The target was nicotinamide-nucleotide amidohydrolase PncC from Microbulbifer.

Target sequence: MVDHGEITMLAQKLGEELGKRHWFATSAESCTGGAIAAAITTISGASNWFDGSIVSYADRIKHSVLGVDVKDLKQFGAVSEPVARQMACGVLAMMDANLSVAVSGIAGPNGGTEEKPVGTVWIAWAHAEGQEPVQIDARCFHFQGDRATVQAQAVVEAIKGMLAILDDHPV

Starting minibinder sequence: MEDKIEAYEEAIERLEVLQKLLEDSEPEVAAKIERYIERGREDLKALKETGVVDEGVVMLRVPFRLLALTYLGEEALEALEQ

Backbone model:
């Protein structure tokens, strides 16, 4: 069971670290349904480091808003490394941010397959500063628990990954 | 690999056309587009030198579509994507 106090603490830490660097963060959310943005906006002063997020629940929105390649959606499915990486890049560009996280997964109770069982969640992070090439990382998680528990774990890992990137970019 | 190089080249070309269309009417937007083009050229150079495939072309496509739609409208966006 994920502690909601933990999510708030992570979001508060995220805001502090972004503020030190004058960075903006954003998110592209599918299975988390906007829960990352919700966690961020509980923090007073979030508008100083957060402008918005995209909830790209349907594949059509992943394509039309975030620029995800239709061929990749067909070939690999929405819950896949290429799609998560593209979602992270697309929302980074859309929001003109420094740091993004994208989440695409199967929170359940239905929608799983043998290859991608319920609890399979791809998370990708992208960051860019100045004229440097975009840097993208992605990781596949296999979370346990019911739908709400899978979603909450995805939120925790998404924020932790953003913090890890900030740790690699000291002030 | 060759498909990714072509994707970058197309995205850069589209931004170059958009930049030229907006340079007189929206000079600050055109300057922003120039920065996207420069980043895209650096990404393409890195791709050609290292062969590492990334998804960075989205960093060019999304702002192209957003800015073309915002400043020129849907009909112009469709024409530019031909």
């Amino acid at each position: 069971m994920v502690d909601h106090g933990e999510i708030t603490m992570l979001a508060q830490k995220l805001g502090e670290e972004l503020g030190k660097r004058h960075w903006f963060a954003t998110s592209a959310e599918s299975c988390t349904g906007g829960a990352i943005a919700a966690a961020i906006t509980t923090i007073s002063g979030a508008s100083n480091w957060f402008d918005g997020s995209i909830v790209s629940y349907a594949d059509r929105i992943k394509h039309s808003v975030l620029g995800v390649d239709v061929k990749d959606l067909k070939q690999f499915g929405a819950v896949s490394e290429p799609v998560a990486r593209q979602m992270a890049c697309g929302v980074l560009a859309m929001m003109d941010a420094n740091l993004s996280v994208a989440v695409s997964g199967i929170a359940g109770p239905n929608g799983g397959t043998e290859e991608k069982p319920v609890g399979t969640v791809w998370i990708a992070w992208a960051h860019a500063e100045g004229q440097e090439p975009v840097q993208i990382d992605a990781r596949c998680f296999h979370f346990q628990g019911d739908r709400a528990t899978v979603q909450a774990q995805a939120v925790v890992e998404a924020i932790k990954g953003m913090l890890a990137i900030l740790d690699d970019h000291p002030v | 690999m060759e498909d990714k190089i072509e994707a970058y080249e197309e995205a850069i070309e589209r931004l170059e056309v958009l930049q030229k269309l907006l340079e007189d009417s929206e000079p600050e937007v055109a300057a922003k587009i120039e920065r996207y083009i420069e980043r895209g050229r650096e990404d393409l150079k890195a791709l050609k030198e290292t062969g590492v495939v990334d998804e960075g072309v989205v960093m060019l496509r999304v702002p192209f579509r957003l800015l073309a739609l915002t400043y020129l409208g849907e009909e112009a966006l469709e024409a530019l994507e031909q």

All structures, and the binding outcomes judged from them, were computed rather than measured.

## Mutant 1: V62L

With V62L, predicted affinity fell sharply. In the starting design, V62 on binder helix 3 rested against target L66, A93 and M94, a hydrophobic patch suited to a small aliphatic side chain. The mutant could not be placed reliably on the target, so crowding by the longer leucine was only an inference. The starting design remained the incumbent.

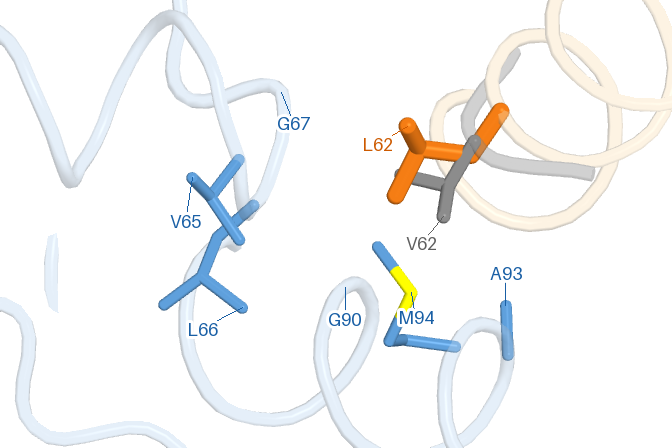
V62L near target L66, A93 and M94, with the old side chain in gray, the new one in orange and target residues in blue. Throughout, dashed lines are the polar contacts of just the one model drawn; only those that persist from model to model count as bonds in the text.

## Mutant 2: G56H and M59R

The helix 3 changes G56H and M59R were strongly disfavored by the calculation and were dropped. Binder G56 had only grazed target V134 and I136, whereas M59 had lain across C89, L92, A93 and V134. No dependable complex emerged. Burying a charge among nonpolar residues could have been responsible, as could adding a ring where glycine took up almost no room.

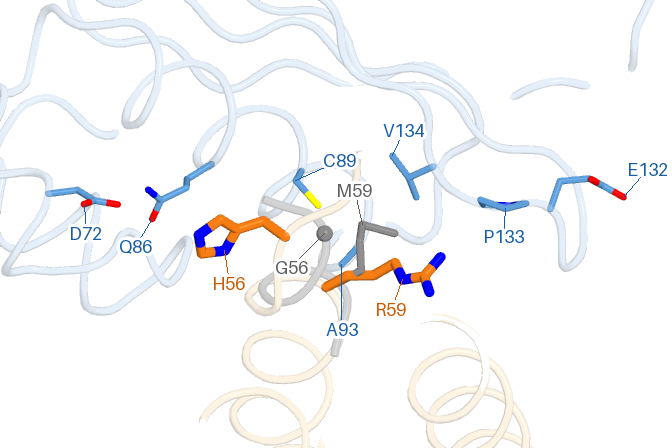
G56H and M59R, with target residues including C89, A93 and V134.

## Mutant 3: D43L and V58Y

Combining D43L with V58Y was predicted to be severely damaging, and the incumbent stood. Binder D43, on helix 2, had touched target P133, while V58, on helix 3, had fitted against Q86 and C89. Tyrosine may have been too bulky there, but the mutant's binding mode was uncertain and neither change was tested alone.

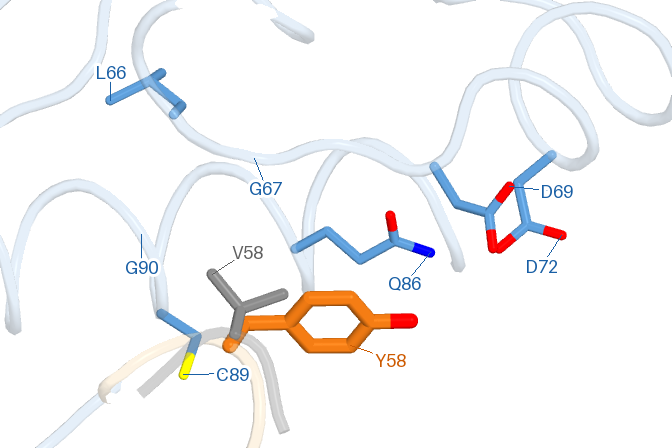
V58Y, with target residues including Q86, C89 and G90.

## Mutant 4: V62L and R65Y

Predicted affinity fell steeply when V62L was paired with R65Y, and neither was kept. Binder R65, on helix 3, had made only glancing contact with target S64. There was no trustworthy arrangement from which to read new contacts. V62L alone had already caused a large loss, so this showed only that the tyrosine did not rescue it.

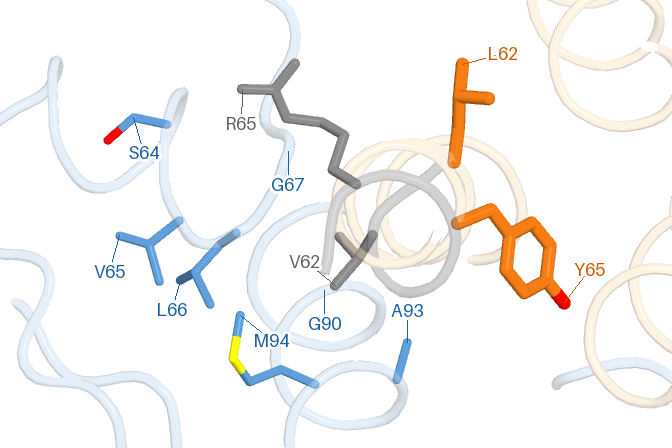
V62L and R65Y laid onto the earlier design's pose, near target S64, L66, A93 and M94.

## Mutant 5: Y36S and D43G

Y36S and D43G, both on helix 2, were predicted to be tolerated, with too little difference to displace the incumbent. Binder position 36 lost its faint contact with target D96, and G43 only brushed the P133 that aspartate had leaned on. Binder E38 and E42 picked up contacts with target Q131 and P133, respectively, perhaps compensating. The aspartate appeared dispensable, which made V58Y the likelier cause of the loss in mutant 3.

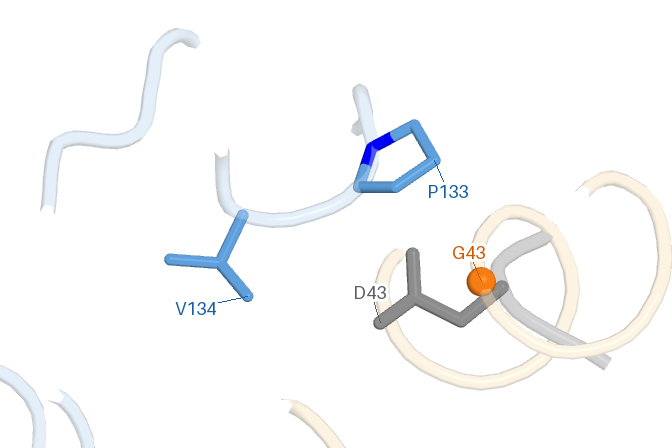
D43G beside target P133 and V134.

## Mutant 6: L66K

Predicted affinity rose with L66K on binder helix 3. The leucine had scarcely reached target M94. Lysine lay against that residue, donated a hydrogen bond to its backbone and formed a salt bridge with target D96. Its hydrocarbon stem and charged tip probably suited this boundary between nonpolar and acidic surface.

Elsewhere, binder R35 met target Q131, binder V62 reached target G90, and binder D54 formed a salt bridge with target R85. This mutant became the incumbent.

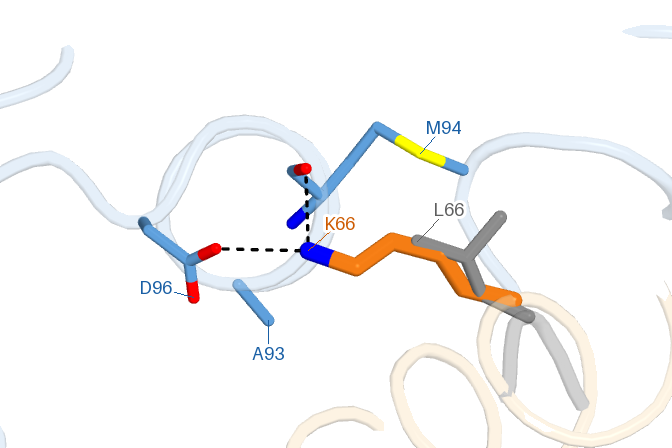
Binder L66K beside target A93, M94 and D96.

## Mutant 7: V62L and R65K

The calculation strongly disfavored V62L with R65K, leaving the incumbent in place. Binder V62 had been nestled among target L66, G90, A93 and M94, with R65 just skimming S64. Like both earlier mutants containing V62L, this one yielded no reliable complex. That pattern pointed to the leucine more than to the conservative change at position 65.

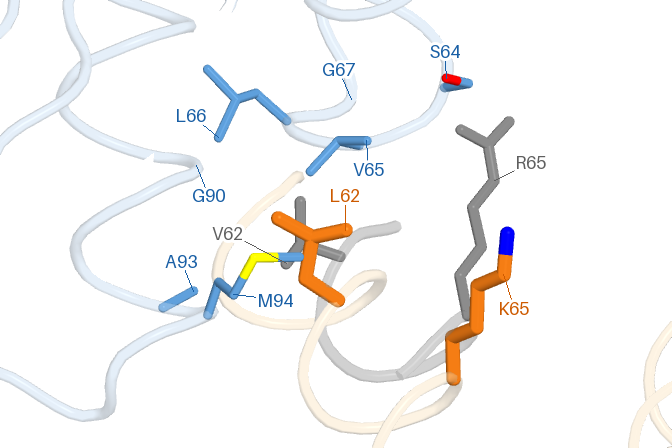
V62L and R65K near target S64, L66, G90, A93 and M94.

## Mutant 8: M59V

M59V caused a large fall in predicted affinity and was discarded. In the incumbent, binder M59 spanned target C89, A93 and V134, but valine retained only V134. Salt bridges from binder K4 to target D72 and from binder D54 to target R85 also disappeared. Hydrophobicity alone seemed insufficient without methionine's reach.

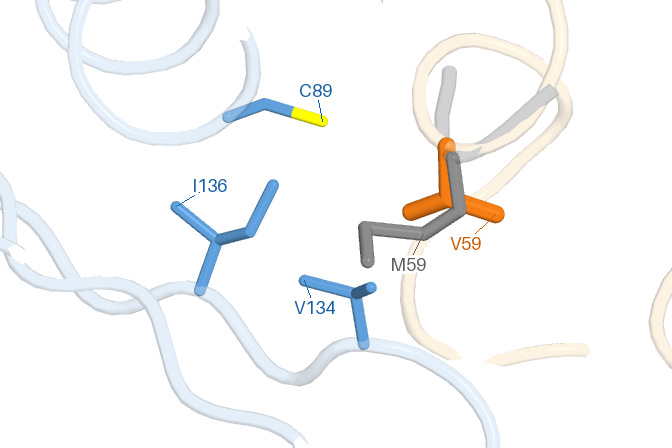
M59V near target C89, V134 and I136, with the old binder laid onto the new pose.

## Mutant 9: D3S and M59L

Together, D3S and M59L were predicted to be damaging and were not carried forward. On binder helix 1, serine gave up the salt bridge that D3 had made with target K71. Leucine at binder position 59 held on to target C89 and V134 but, like valine, missed A93. Either loss could have contributed.

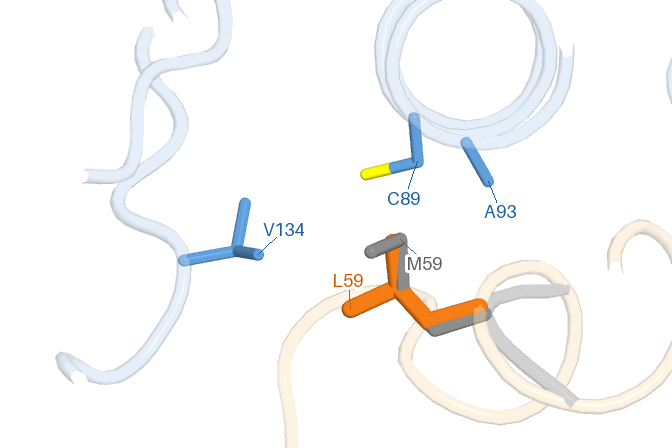
M59L beside target C89, A93 and V134.

## Mutant 10: E42R and D43S

The helix 2 pair E42R and D43S was favored by the calculation. Binder E42 had lacked a consistent partner, whereas arginine stretched along target Q131 and P133 and formed a salt bridge with E132. S43 gained only a light touch on target P133. Binder E38 and R39 also settled against target Q131, although the salt bridge from binder D54 to target R85 and the packing of binder P63 against target A93 were lost.

Reversing the charge beside this acidic target loop was the most plausible explanation, but the two changes were not separated. Both joined L66K in the new incumbent.

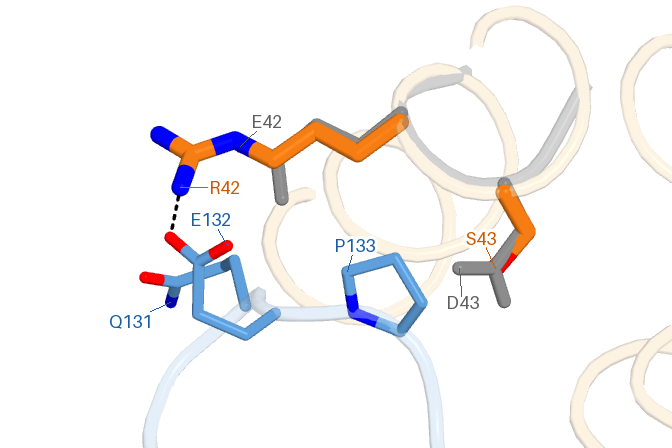
E42R and D43S near target Q131, E132 and P133, with the old binder laid onto the new pose.

## Mutant 11: M59V

Applied to the updated incumbent, M59V lowered predicted affinity, so methionine stayed. Valine reached target C89 and V134 but lost L92 and A93. Binder E55 exchanged its contacts with target R85 and Q86 for P133 and moved away from the like-charged D72, while binder D54 engaged target R85 and I136. These rearrangements apparently did not make up for the shorter side chain.

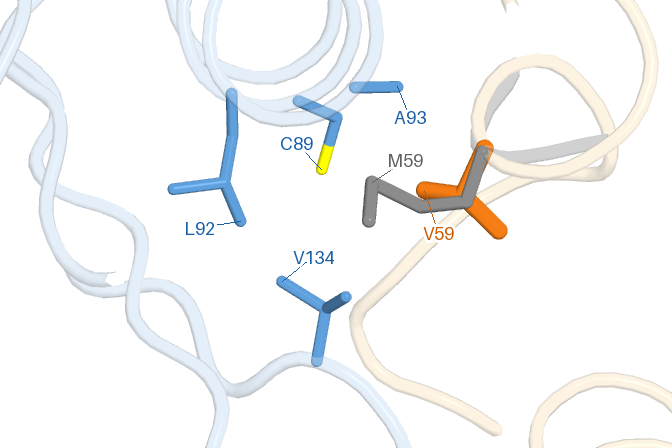
M59V beside target C89, L92, A93 and V134.

## Mutant 12: R42Q and V62T

R42Q with V62T was predicted to be highly damaging, and both were set aside. Glutamine at binder position 42 lost the salt bridge with target E132 and only grazed Q131 and P133. Binder T62 still met target A93 and M94, but a hydrogen bond to the backbone of target L66 replaced the packing against that residue. Because threonine is close to valine in size, any cost at this position probably came from polarity, though it could not be disentangled from the loss of arginine.

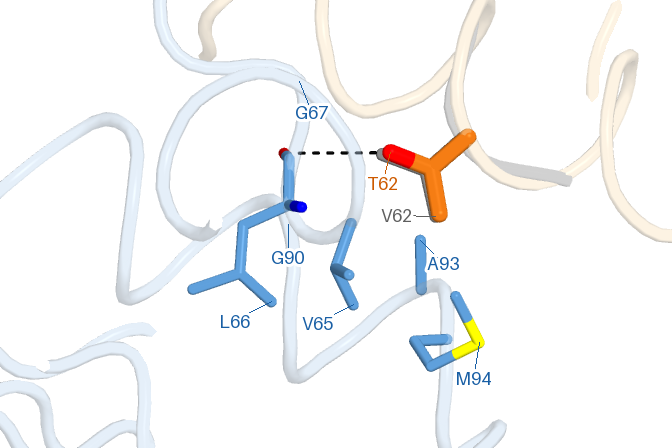
V62T near target L66, A93 and M94.

## Mutant 13: V62H

V62H sent predicted affinity far below that of the incumbent, which was retained. Histidine made a hydrogen bond to the backbone of target V65 and kept contact with M94, but no longer packed against target L66 or A93. Hydrogen bonds from binder Y36 to target D96 and from binder K66 to the target M94 backbone also vanished. The larger polar ring seemed to disturb its neighbors as well as its own site.

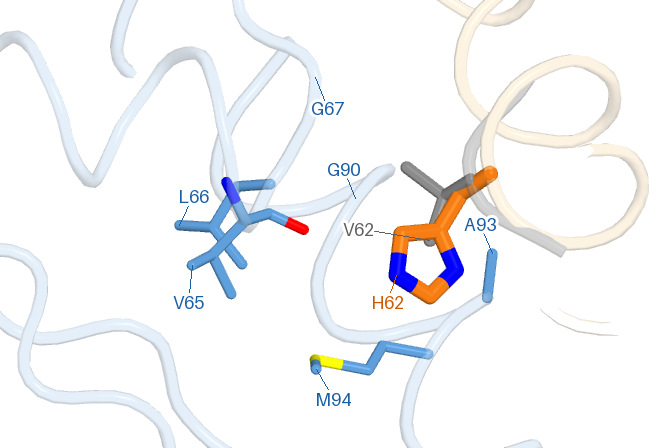
V62H near target V65, L66, A93 and M94.

## Mutant 14: E38L and R39K

The calculation disfavored E38L and R39K on helix 2, and the incumbent held. Leucine lost the contact that binder E38 had made with target Q131. Binder K39 preserved the packing against Q131 and the hydrogen bond to the target G130 backbone, but not the bond to the E132 backbone. Arginine's broader head may have bridged this loop better, although either change could have been responsible. A new hydrogen bond from binder R42 to the target Q131 backbone was not enough to compensate.

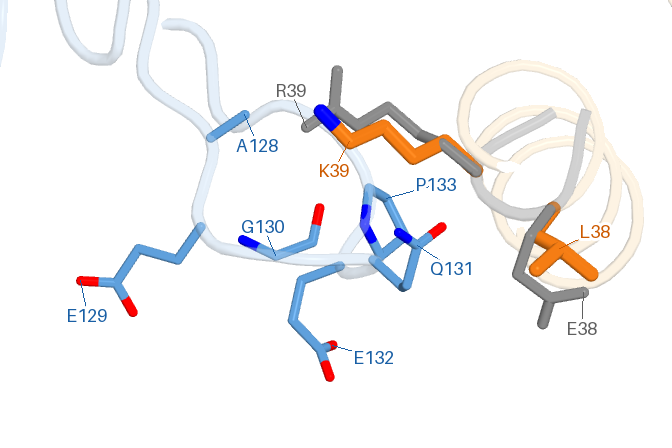
E38L and R39K, with target residues including G130, Q131 and E132.

## Mutant 15: D54N and P63A

D54N with P63A was predicted to be advantageous, and both were adopted. Neither aspartate nor asparagine at binder loop position 54 had a lasting target contact, and A63, like the proline before it, only brushed target A93. Direct contacts therefore did not explain the gain. Removing a proline from helix 3 may have improved its geometry, or removing a negative charge may have helped near acidic target residues.

Elsewhere, binder K32 and R39 gained packing against target D96 and A128, respectively, and binder R42 hydrogen-bonded to target Q131. Binder E55 moved clear of target D72, while binder R35 lost its contact with Q131 and R39 its bond to the E132 backbone.

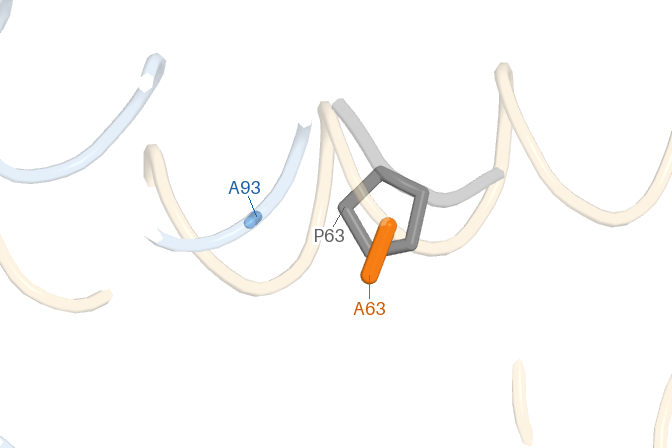
P63A beside target A93.

## The final design and what the predictions favored

Mutant 15 was the best design overall, carrying E42R, D43S, D54N, P63A and L66K. Its predicted affinity was far above that of the starting design, and its interface was modelled with confidence.

Final sequence: MEDKIEAYEEAIERLEVLQKLLEDSEPEVAAKIERYIERGRRSLKALKETGVVNEGVVMLRVAFRKLALTYLGEEALEALEQ

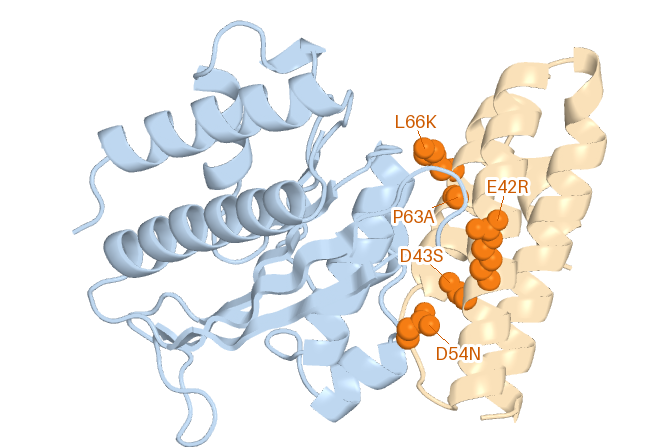
The final complex, with the target in pale blue, the binder in pale orange and side chains that differ from the start as orange spheres.

The predictions favored a closely fitted hydrophobic center on binder helix 3: V58 against target Q86 and C89, a long, flexible M59 across C89, A93 and V134, and a compact V62 among target L66, G90, A93 and M94. Around it they favored long basic side chains, with binder K66 bonding to the target A93 and M94 backbone, binder K32 pairing with target D96, and binder R39 and R42 holding the target loop from A128 to P133. Binder E55 supplied the opposite charge for target R85, while small residues sufficed at binder positions 43 and 63.

The calculations argued against leucine or histidine at binder position 62 and valine at 59. On the weaker evidence of paired changes, they also discouraged threonine at 62, leucine or arginine at 59, tyrosine at 58, and giving up the arginines at 39 and 42.